Substitutions in a nanobody designed against an elongation factor P C-terminal domain-containing protein

The target, from Candidatus Liptonbacteria, possibly one domain of the full protein: MDNRQSMGVIANNIKKGDCVIFDGEPYEVLDKEHVAMQQRRAVVKMKIRQLKSGKVMDKSILALNEVETPEDLEKGTAVFVYSKGQEYWFHEAGKPQNRFVLKEEFIGTQGKFLKSQMEVNTLSFDGKIIKINLPVKYEYKIVEAPPAVKGATAAGGGKPAKIETGAMVSVPMFVEAGDVIIVNTEKGEYVSKA

The starting nanobody: QVQLVESGGGLVQAGDSLRLSCAASGRTSSIYAVAWFRQAPGKEREFVAAILWSSGSTYYADSVRGRFTISKDNAKNTVNLRMNSLKSEDTAIYYCAALVSTLGGPLNNEKGYDYWGQGTQVTVSS

In silico complex, binder last:
């Protein structure tokens, strides 16, 4: 028996972003909820995406049951080239001829933070990319920002500004068009001026 | 399951044109991309061209860009490779391959393709 291809993990220990195997097919875990029930065994509810089809589905498993996970995940780096329509084009780092395309539904809301020539981390299984991770912090130029409201003490929010990639980010009142800011790409939130 | 059958290969003269077809059947709605690869005698299999199934976006190897055109006939679930200005170095067995995943991987890497045809021989003589 060859244990190097997979291993069992208690369902409650599965995390968002992990890869799991059901019926011999790999899935990415998009979200997870632990549900405790009176006088009943706890259940983990997972939202998962089938890698082959991209289909999203829900799966419920007893929290203490084992779930198969793969051992042969490959980490890599890719460079974002551009987007067109619902297609996001990348190339492998150092190999511009090795192009791949991800659909907008795979990229999600973080697509608005992809900037030409940005390096992203990739996770692959069986030659297919199952996850990309943008740098947690990255620099963006403000292209549009409303003027400060005279006398405002905008605690907790500031004003909406548009960055060079088209995303809207709430920034402090002192930020102006032309400024370069640092954004947390996971949360879509302003961190500081650059 | 997806099945792929190539056709259109043959013997031609340098400078001629040839059209290859790849008929897809089975669960074709699951196809993300179709590509052509080729293998010349004594050489490793190499990428030729790819087309995204739904959008029709194309990508070509540098060696064939401008001479070859990949296209899809939606009504027939067929991917065609029109090869113009053929050269002796284009002599190879041509394979079509289907990528079923909606995620991704390099379009020019054969490792990522899930289903393969049996190939069709193209021979270009001087």
């Amino acid at each position: 028996m060859d244990n190097r291809q997979s291993m069992g993990v208690i369902a409650n220990n599965i995390k968002k972003g992990d890869c799991v195997i059901f019926d011999g097919e790999p899935y990415e875990v998009l979200d997870k909820e632990h549900v405790a029930m009176q006088q009943r065994r706890a259940v983990v509810k997972m939202k998962i995406r089938q890698l082959k089809s991209g289909k999203v589905m829900d799966k419920s498993i007893l929290a203490l049951n084992e779930v198969e996970t793969p051992e042969d995940l490959e980490k890599g780096t890719a460079v974002f080239v551009y987007s067109k329509g619902q297609e996001y084009w990348f190339h492998e780092a150092g190999k511009p001829q090795n192009r791949f395309v991800l659909k907008e539904e795979f990229i999600g809301t973080q697509g608005k933070f992809l900037k030409s020539q940005m390096e992203v981390n990739t996770l692959s299984f069986d030659g297919k990319i199952i996850k990309i991770n943008l740098p947690v912090k990255y620099e963006y130029k403000i292209v549009e920002a409303p003027p400060a409201v005279k006398g405002a003490t905008a605690a907790g929010g500031g004003k909406p500004a548009k960055i060079e990639t088209g995303a809207m980010v709430s920034v402090p009142m002192f930020v102006e068009a032309g400024d370069v800011i640092i954004v947390n790409t996971e949360k879509g939130e302003y961190v500081s001026k650059a | 399951q997806v099945q792929l059958v190539e056709s259109g290969g043959g013997l031609v003269q340098a400078g001629d044109s040839l059209r290859l077809s790849c008929a897809a059947s089975g669960r074709t709605s699951s196809i993300y991309a179709v590509a052509w690869f080729r293998q010349a005698p004594g050489k490793e299999r190499e990428f030729v061209a790819a087309i995204l199934w739904s959008s029709g976006s194309t990508y070509y190897a540098d060696s064939v860009r401008g001479r070859f055109t990949i296209s899809k006939d939606n009504a027939k679930n067929t991917v065609n490779l029109r090869m113009n200005s053929l050269k002796s170095e284009d002599t190879a067995i041509y394979y079509c391959a289907a990528l079923v995943s909606t995620l991704g991987g390099p379009l020019n890497n054969e490792k990522g393709y899930d289903y393969w045809g049996q190939g069709t021989q193209v021979t270009v003589s001087s």

The site centred on target strands carrying E87, W89, E92, R99 to K103 and K128 to I130, bordered by helical F106 and loops around K52, Q97 and G127. The nanobody's CDR3 made backbone hydrogen bonds to target K52, R99 and I129, CDR2 lay over target E87, Q97, R99 and V101, and Y32 of CDR1 met target V101 and K103. Numbering is sequential along each chain rather than by an antibody scheme. All structures and outcomes here were computed, and no affinity was measured. Each design was made from the best one so far, called the parent, and all substitutions are in the nanobody.

With S55->K + T102->N + L103->G + N108->Y, predicted affinity fell sharply. In the parent, S55 hydrogen-bonded to target E87, T102 to the backbone of target K52 and S53, and N108 to target Q97 and N98, while L103 rested against target L51, F106 and I130. The variant had no reliable pose. Glycine removes a hydrophobic anchor, but the loss cannot be assigned to any one substitution.

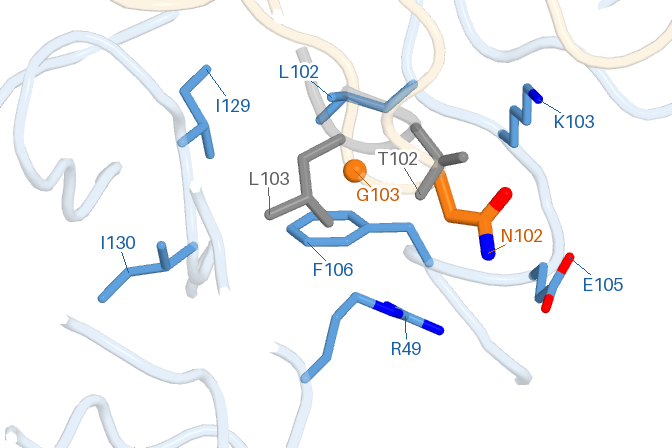
T102->N and L103->G near target L102, F106, I129 and I130, with old side chains gray, new ones orange and target residues blue. Only one of the repeated predictions is pictured each time, with dashes for its possible hydrogen bonds; the text follows the consensus of the predictions, so the two can differ.

L52->E, in CDR2, scored far below the parent. The leucine had lain against target E87 and V101, and the glutamate variant could not be placed with confidence. A carboxylate would presumably be repelled by E87 and make a poor partner for the valine.

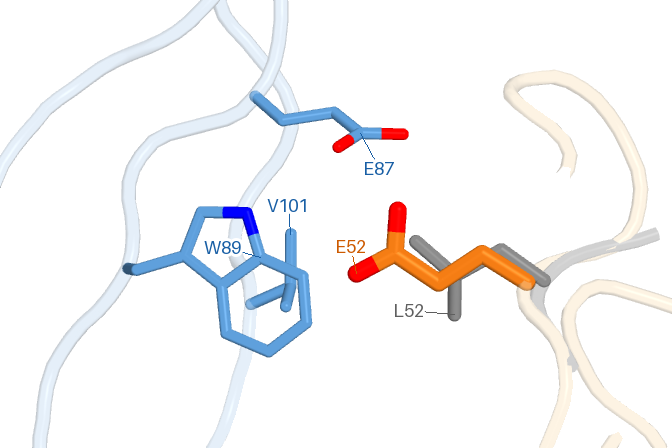
L52->E laid onto the parent's pose, with target E87, W89 and V101.

Y32->W + L99->A + S101->R + K111->S was predicted to diminish binding. W32 leaned on target V101 but lacked the tyrosine's hydrogen bond to that backbone and its contact with target K103. In CDR3, R101 only grazed target K52 and S53, whereas serine had met target K128, and neither A99 nor S111 held a steady contact. Nanobody L103 gained contacts with target K103 and E105, but the salt bridge from D114 to target K128 disappeared, suggesting a shifted loop.

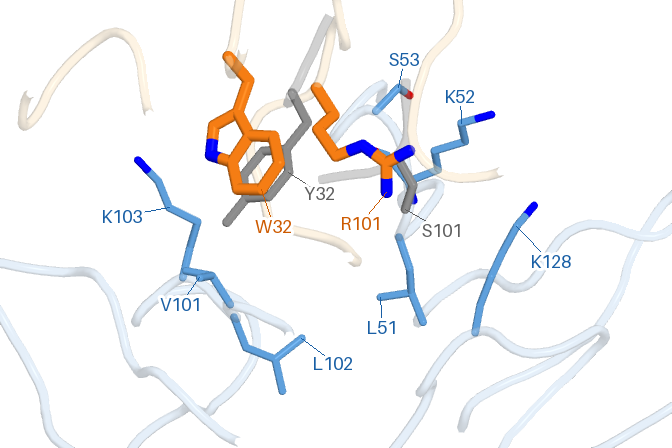
Y32->W and S101->R with target K52, S53, V101, K103 and K128.

The CDR2 substitution S55->D caused a steep decrease in predicted affinity. Serine had hydrogen-bonded to target E87, and with aspartate no dependable pose emerged. Replacing a hydroxyl donor with a like charge beside that glutamate is the likely cause.

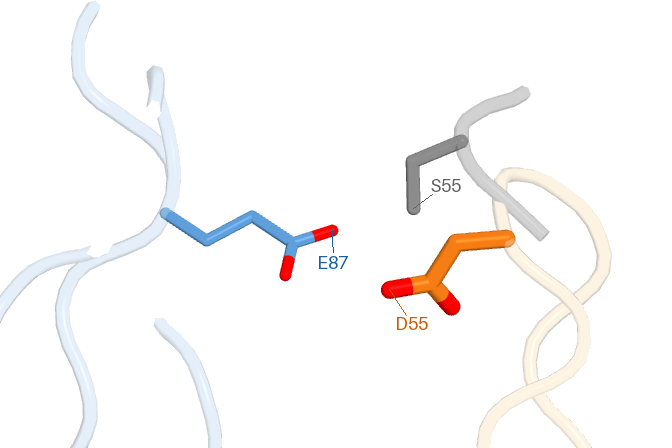
S55->D with target E87.

L52->W was expected to be a weaker binder than the parent. Its pose was uncertain, so nothing could be seen replacing the leucine's contacts with target E87 and V101. Tryptophan is still hydrophobic, but may be too bulky for this space.

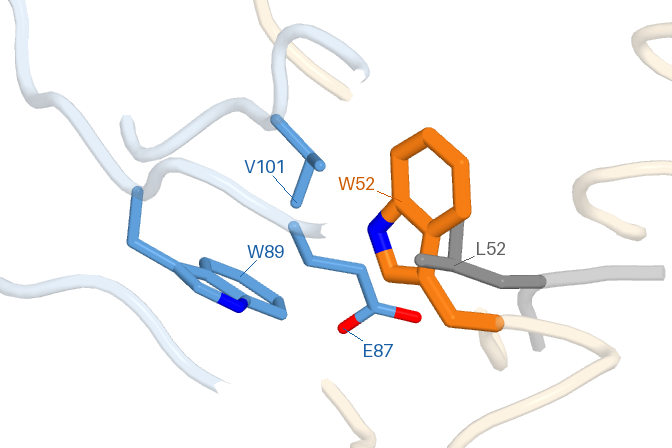
L52->W with target E87, W89 and V101.

Predicted affinity dropped steeply for L52->G. Glycine left no side chain to cover target V101, and again no trustworthy pose resulted. Taken together, the three replacements suggest that position 52 prefers a medium-sized hydrophobic residue.

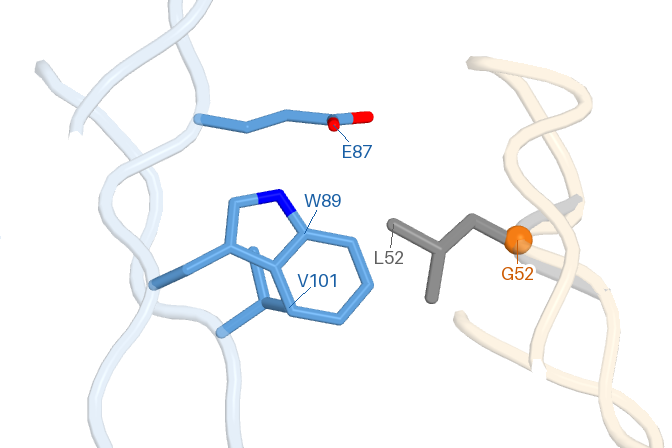
L52->G laid onto the parent's pose, with target E87, W89 and V101.

L99->D, at the start of CDR3, increased predicted affinity and became the parent. Leucine had only brushed target K128, whereas aspartate formed a salt bridge with it, plausibly a better use of a position facing a positive charge. T102 also gained a hydrogen bond to the backbone of target L51. The gain came even though D114 gave up its own bridge to K128, L52 lost contact with target E87, and K111 left target G127.

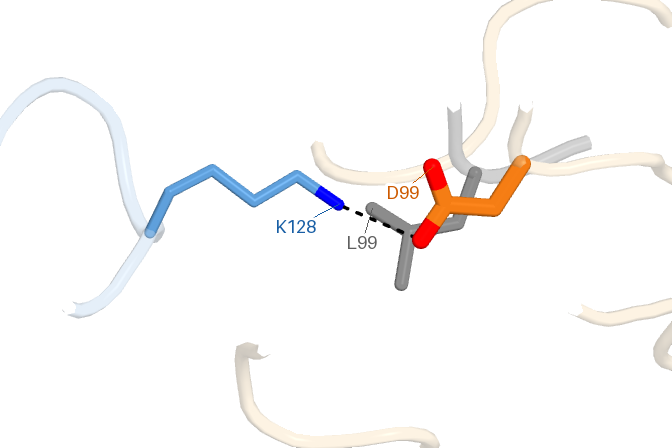
L99->D with target K128.

Y59->K, in CDR2, was predicted to diminish binding greatly. The tyrosine had rested on target Q97 and R99 and hydrogen-bonded to the Q97 backbone. The lysine variant had no credible pose, perhaps because it both removed the ring and set a positive charge beside R99.

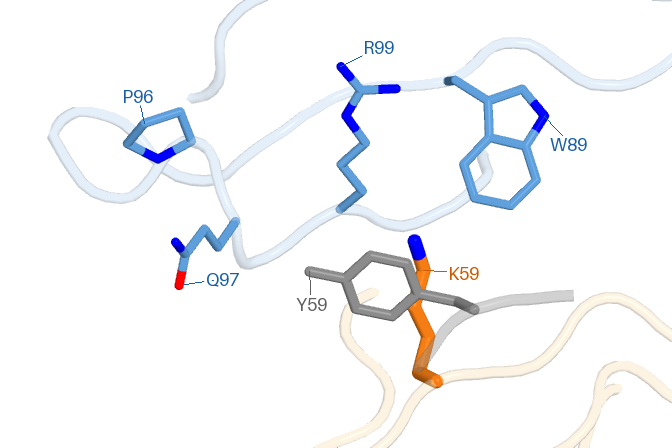
Y59->K with target W89, P96, Q97 and R99.

The combination S54->R + Y59->E + T102->Q + G104->W scored well below the parent, by a large margin, and gave no reliable pose. Nanobody S54 had been just within reach of target K103, Y59 had covered target Q97 and R99, T102 had bonded to the target's L51 and K52 backbone, and G104 had paired with the backbone of target I129. Tryptophan might crowd that close pairing, although this design did not isolate it.

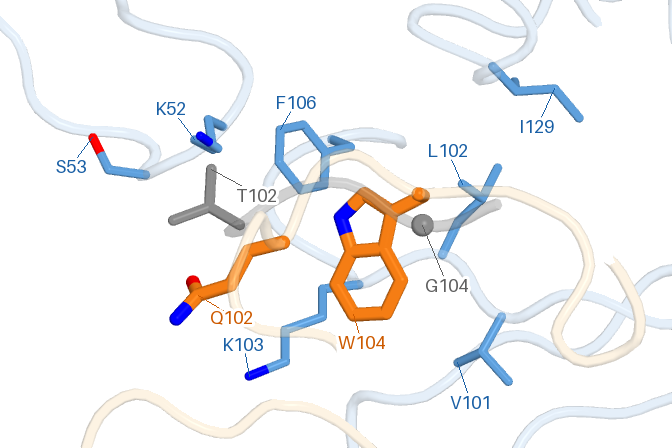
G104->W and T102->Q with target K52, S53, L102, F106 and I129.

For Y59->E alone, predicted affinity decreased. Glutamate stayed against target R99 and formed a salt bridge with it, and L52 gained contact with target W89, but both the packing and the hydrogen bond with target Q97 were lost. Negative charge cost less here than lysine had, yet apparently could not replace a ring spanning both residues.

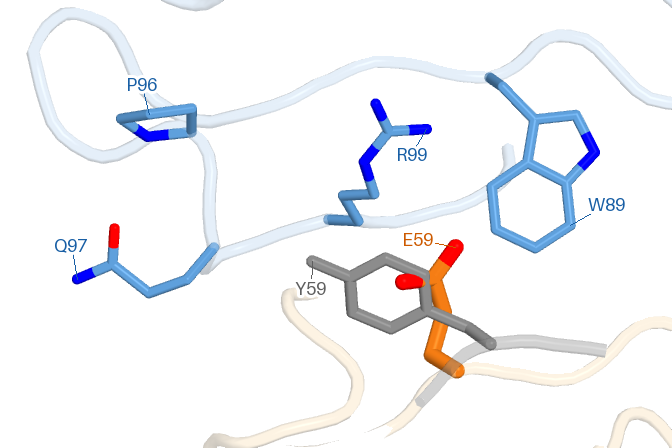
Y59->E with target W89, P96, Q97 and R99.

S55->K + L103->G + P106->E + G112->S was expected to be a much weaker binder, and its placement was unresolved. The substitutions disturbed the S55 bond to target E87, the L103 packing against target L51, F106 and K128, the P106 seat on target E92, N98 and F100, and the site of G112's backbone bond to K128. The first two had also appeared together in the first design, but neither was tested alone.

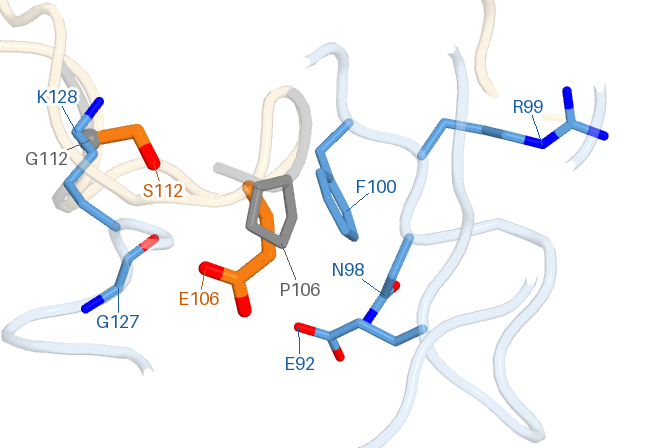
P106->E and G112->S laid onto the parent's pose, with target E92, N98, F100, G127 and K128.

With P106->I in CDR3, predicted affinity rose, and this design became the parent. Isoleucine touched the same target residues as proline, E92, N98 and F100, so its partners alone do not explain the gain. It may fill the space better or let the loop relax: L107 now also lay against target R99, and D114 regained its salt bridge with target K128.

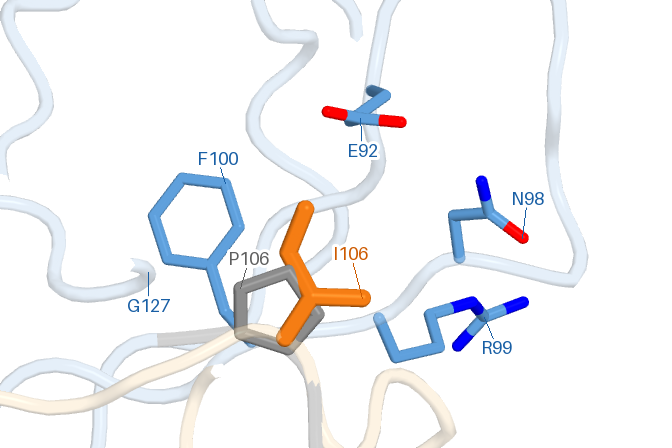
P106->I with target E92, N98, R99, F100 and G127.

S54->Y + D99->S + I106->M + N108->T scored below the parent. Y54 found no steady partner, and S99 lost the salt bridge to target K128. M106 kept target F100 but traded E92 and N98 for I129, while T108 bonded to the target's R99 backbone instead of Q97 and N98. Nanobody L103 and G105 made new backbone bonds to target K103 and V101, but L52 left V101 and Y59 left Q97. The interface seems to have slipped, with no single cause identifiable.

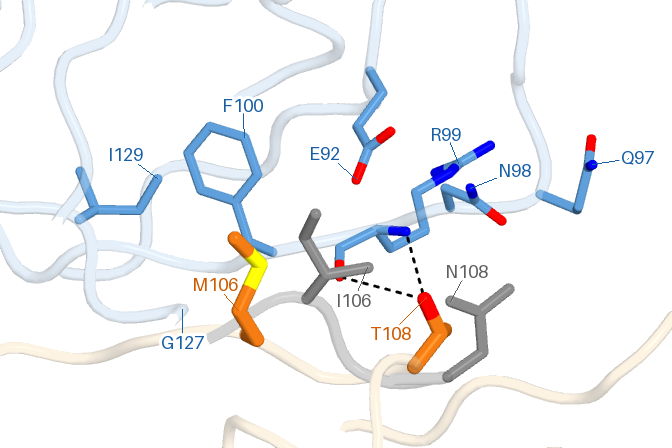
I106->M and N108->T with target E92, Q97, N98, R99, F100 and I129.

L103->I left predicted affinity essentially unchanged, and the parent was kept. Isoleucine retained target L51, F106 and I130 and added K128. Nearby, T102 lost a hydrogen bond to the target's K52 backbone but touched target G54, and K111 met target G127. This hydrophobic patch appeared to accept either isomer.

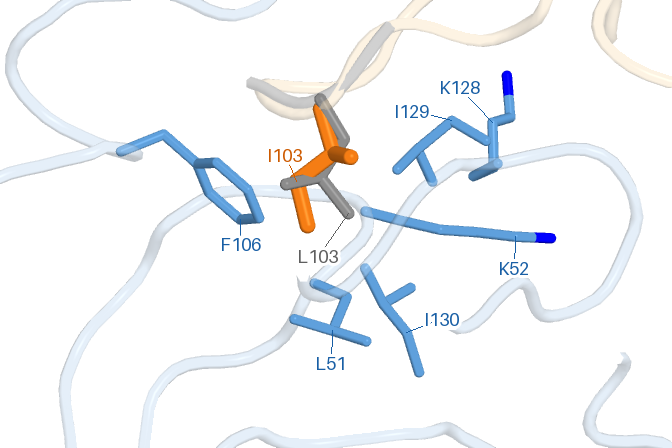
L103->I with target L51, F106, K128 and I130.

A large fall in predicted affinity followed S57->Y + G104->M + I106->W + D114->Q. No confident structure showed what became of the S57 hydrogen bond to target E87, the G104 pairing with target I129, the I106 packing on target F100 or the D114 bridge to target K128. Three larger side chains may have crowded the interface, and glutamine lacks the charge for that bridge.

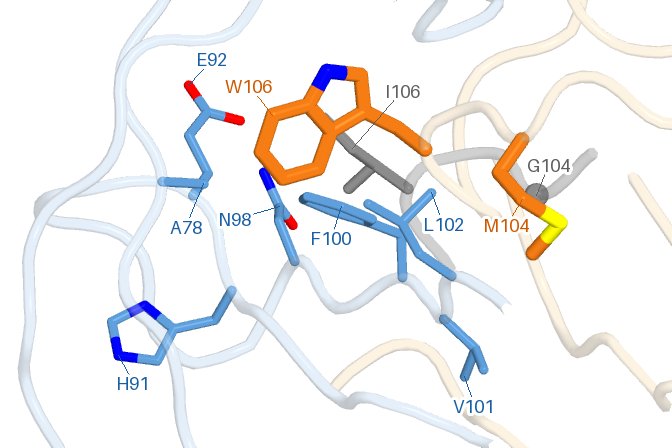
I106->W and G104->M with target H91, E92, N98, F100 and L102.

S54->A + T102->P + L103->W + L107->N also scored far below the parent, without a settled pose. S54 had been marginal, and T102 had bonded to target K52. L103 had fitted against target L51, F106 and I130, and L107 against target W89 and R99. Enlarging one leucine and making the other polar could each spoil the packing, but their effects were not separated.

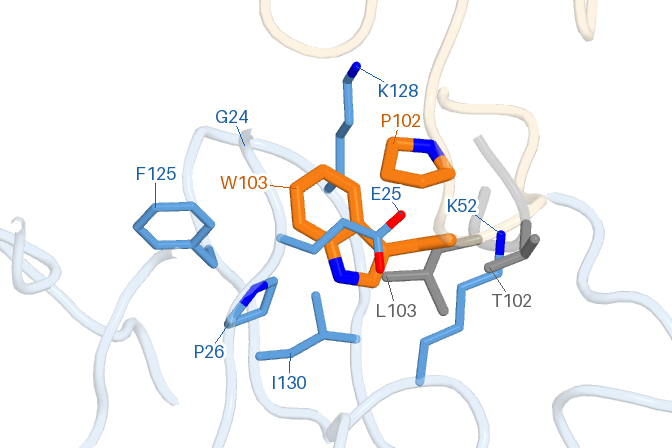
L103->W and T102->P with target P26, K52, F125, K128 and I130.

Y59->H + T102->P + L103->I + G112->I was predicted to boost binding and was carried forward. H59 preserved the tyrosine's contacts with target W89, Q97 and R99, including the backbone hydrogen bond. P102 lay against target K52 and S53 without threonine's hydrogen bonds, and I103 touched target F106 and K128 but not L51 or I130. I112 exchanged glycine's backbone bond to K128 for packing on target G127 and K128. Elsewhere, I106 gained a backbone bond to G127, S57 reached target W89 and K111 reached target D126, while L107 stopped packing against R99 and the D114 bridge was lost. Closer packing around G127 may have helped, but only L103->I had been tried alone, with no clear effect.

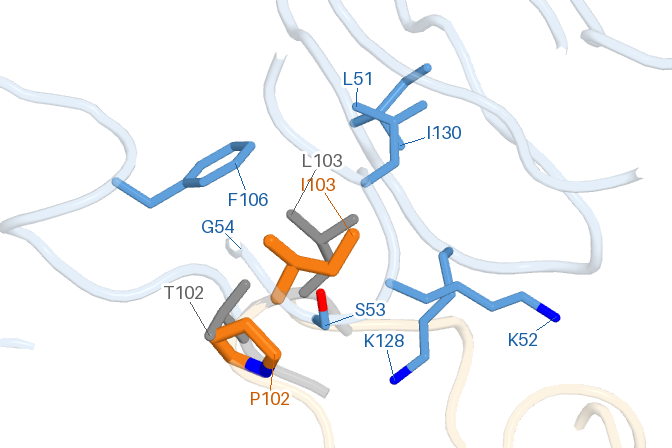
L103->I and T102->P with target K52, S53, F106, K128 and I130.

This last design was the best overall. It carried Y59->H + L99->D + T102->P + L103->I + P106->I + G112->I, scored far above the start and had a confidently predicted interface.

Its sequence: QVQLVESGGGLVQAGDSLRLSCAASGRTSSIYAVAWFRQAPGKEREFVAAILWSSGSTHYADSVRGRFTISKDNAKNTVNLRMNSLKSEDTAIYYCAADVSPIGGILNNEKIYDYWGQGTQVTVSS

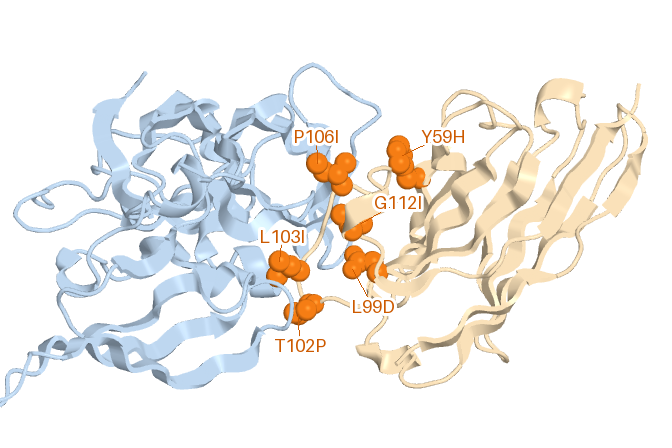
The final complex, with the target pale blue, the nanobody pale orange and side chains differing from the start as orange spheres.

The predictions favor a CDR3 that pairs its backbone with target R99, G127 and I129 and presents aliphatic side chains: isoleucine at 106 against target F100, leucine or isoleucine at 103 against target F106, and, with less direct evidence, leucine at 107 against target W89 and isoleucine at 112 beside target K128. They also favor aspartate at 99 facing K128. In CDR2, they favor leucine at 52 over target V101, small hydroxyl donors at 55 and 57 for target E87, and a hydrogen-bonding ring at 59, tyrosine or histidine, across target Q97 and R99.

They disfavor acids at 52 or 55 near target E87, either charge at 59, and a much larger or smaller residue at 52. Bulk at 104, tryptophan at 103 or 106, glycine at 103 and replacement of Y32 or N108 appeared only in lower-scoring combinations, so those cautions are less certain.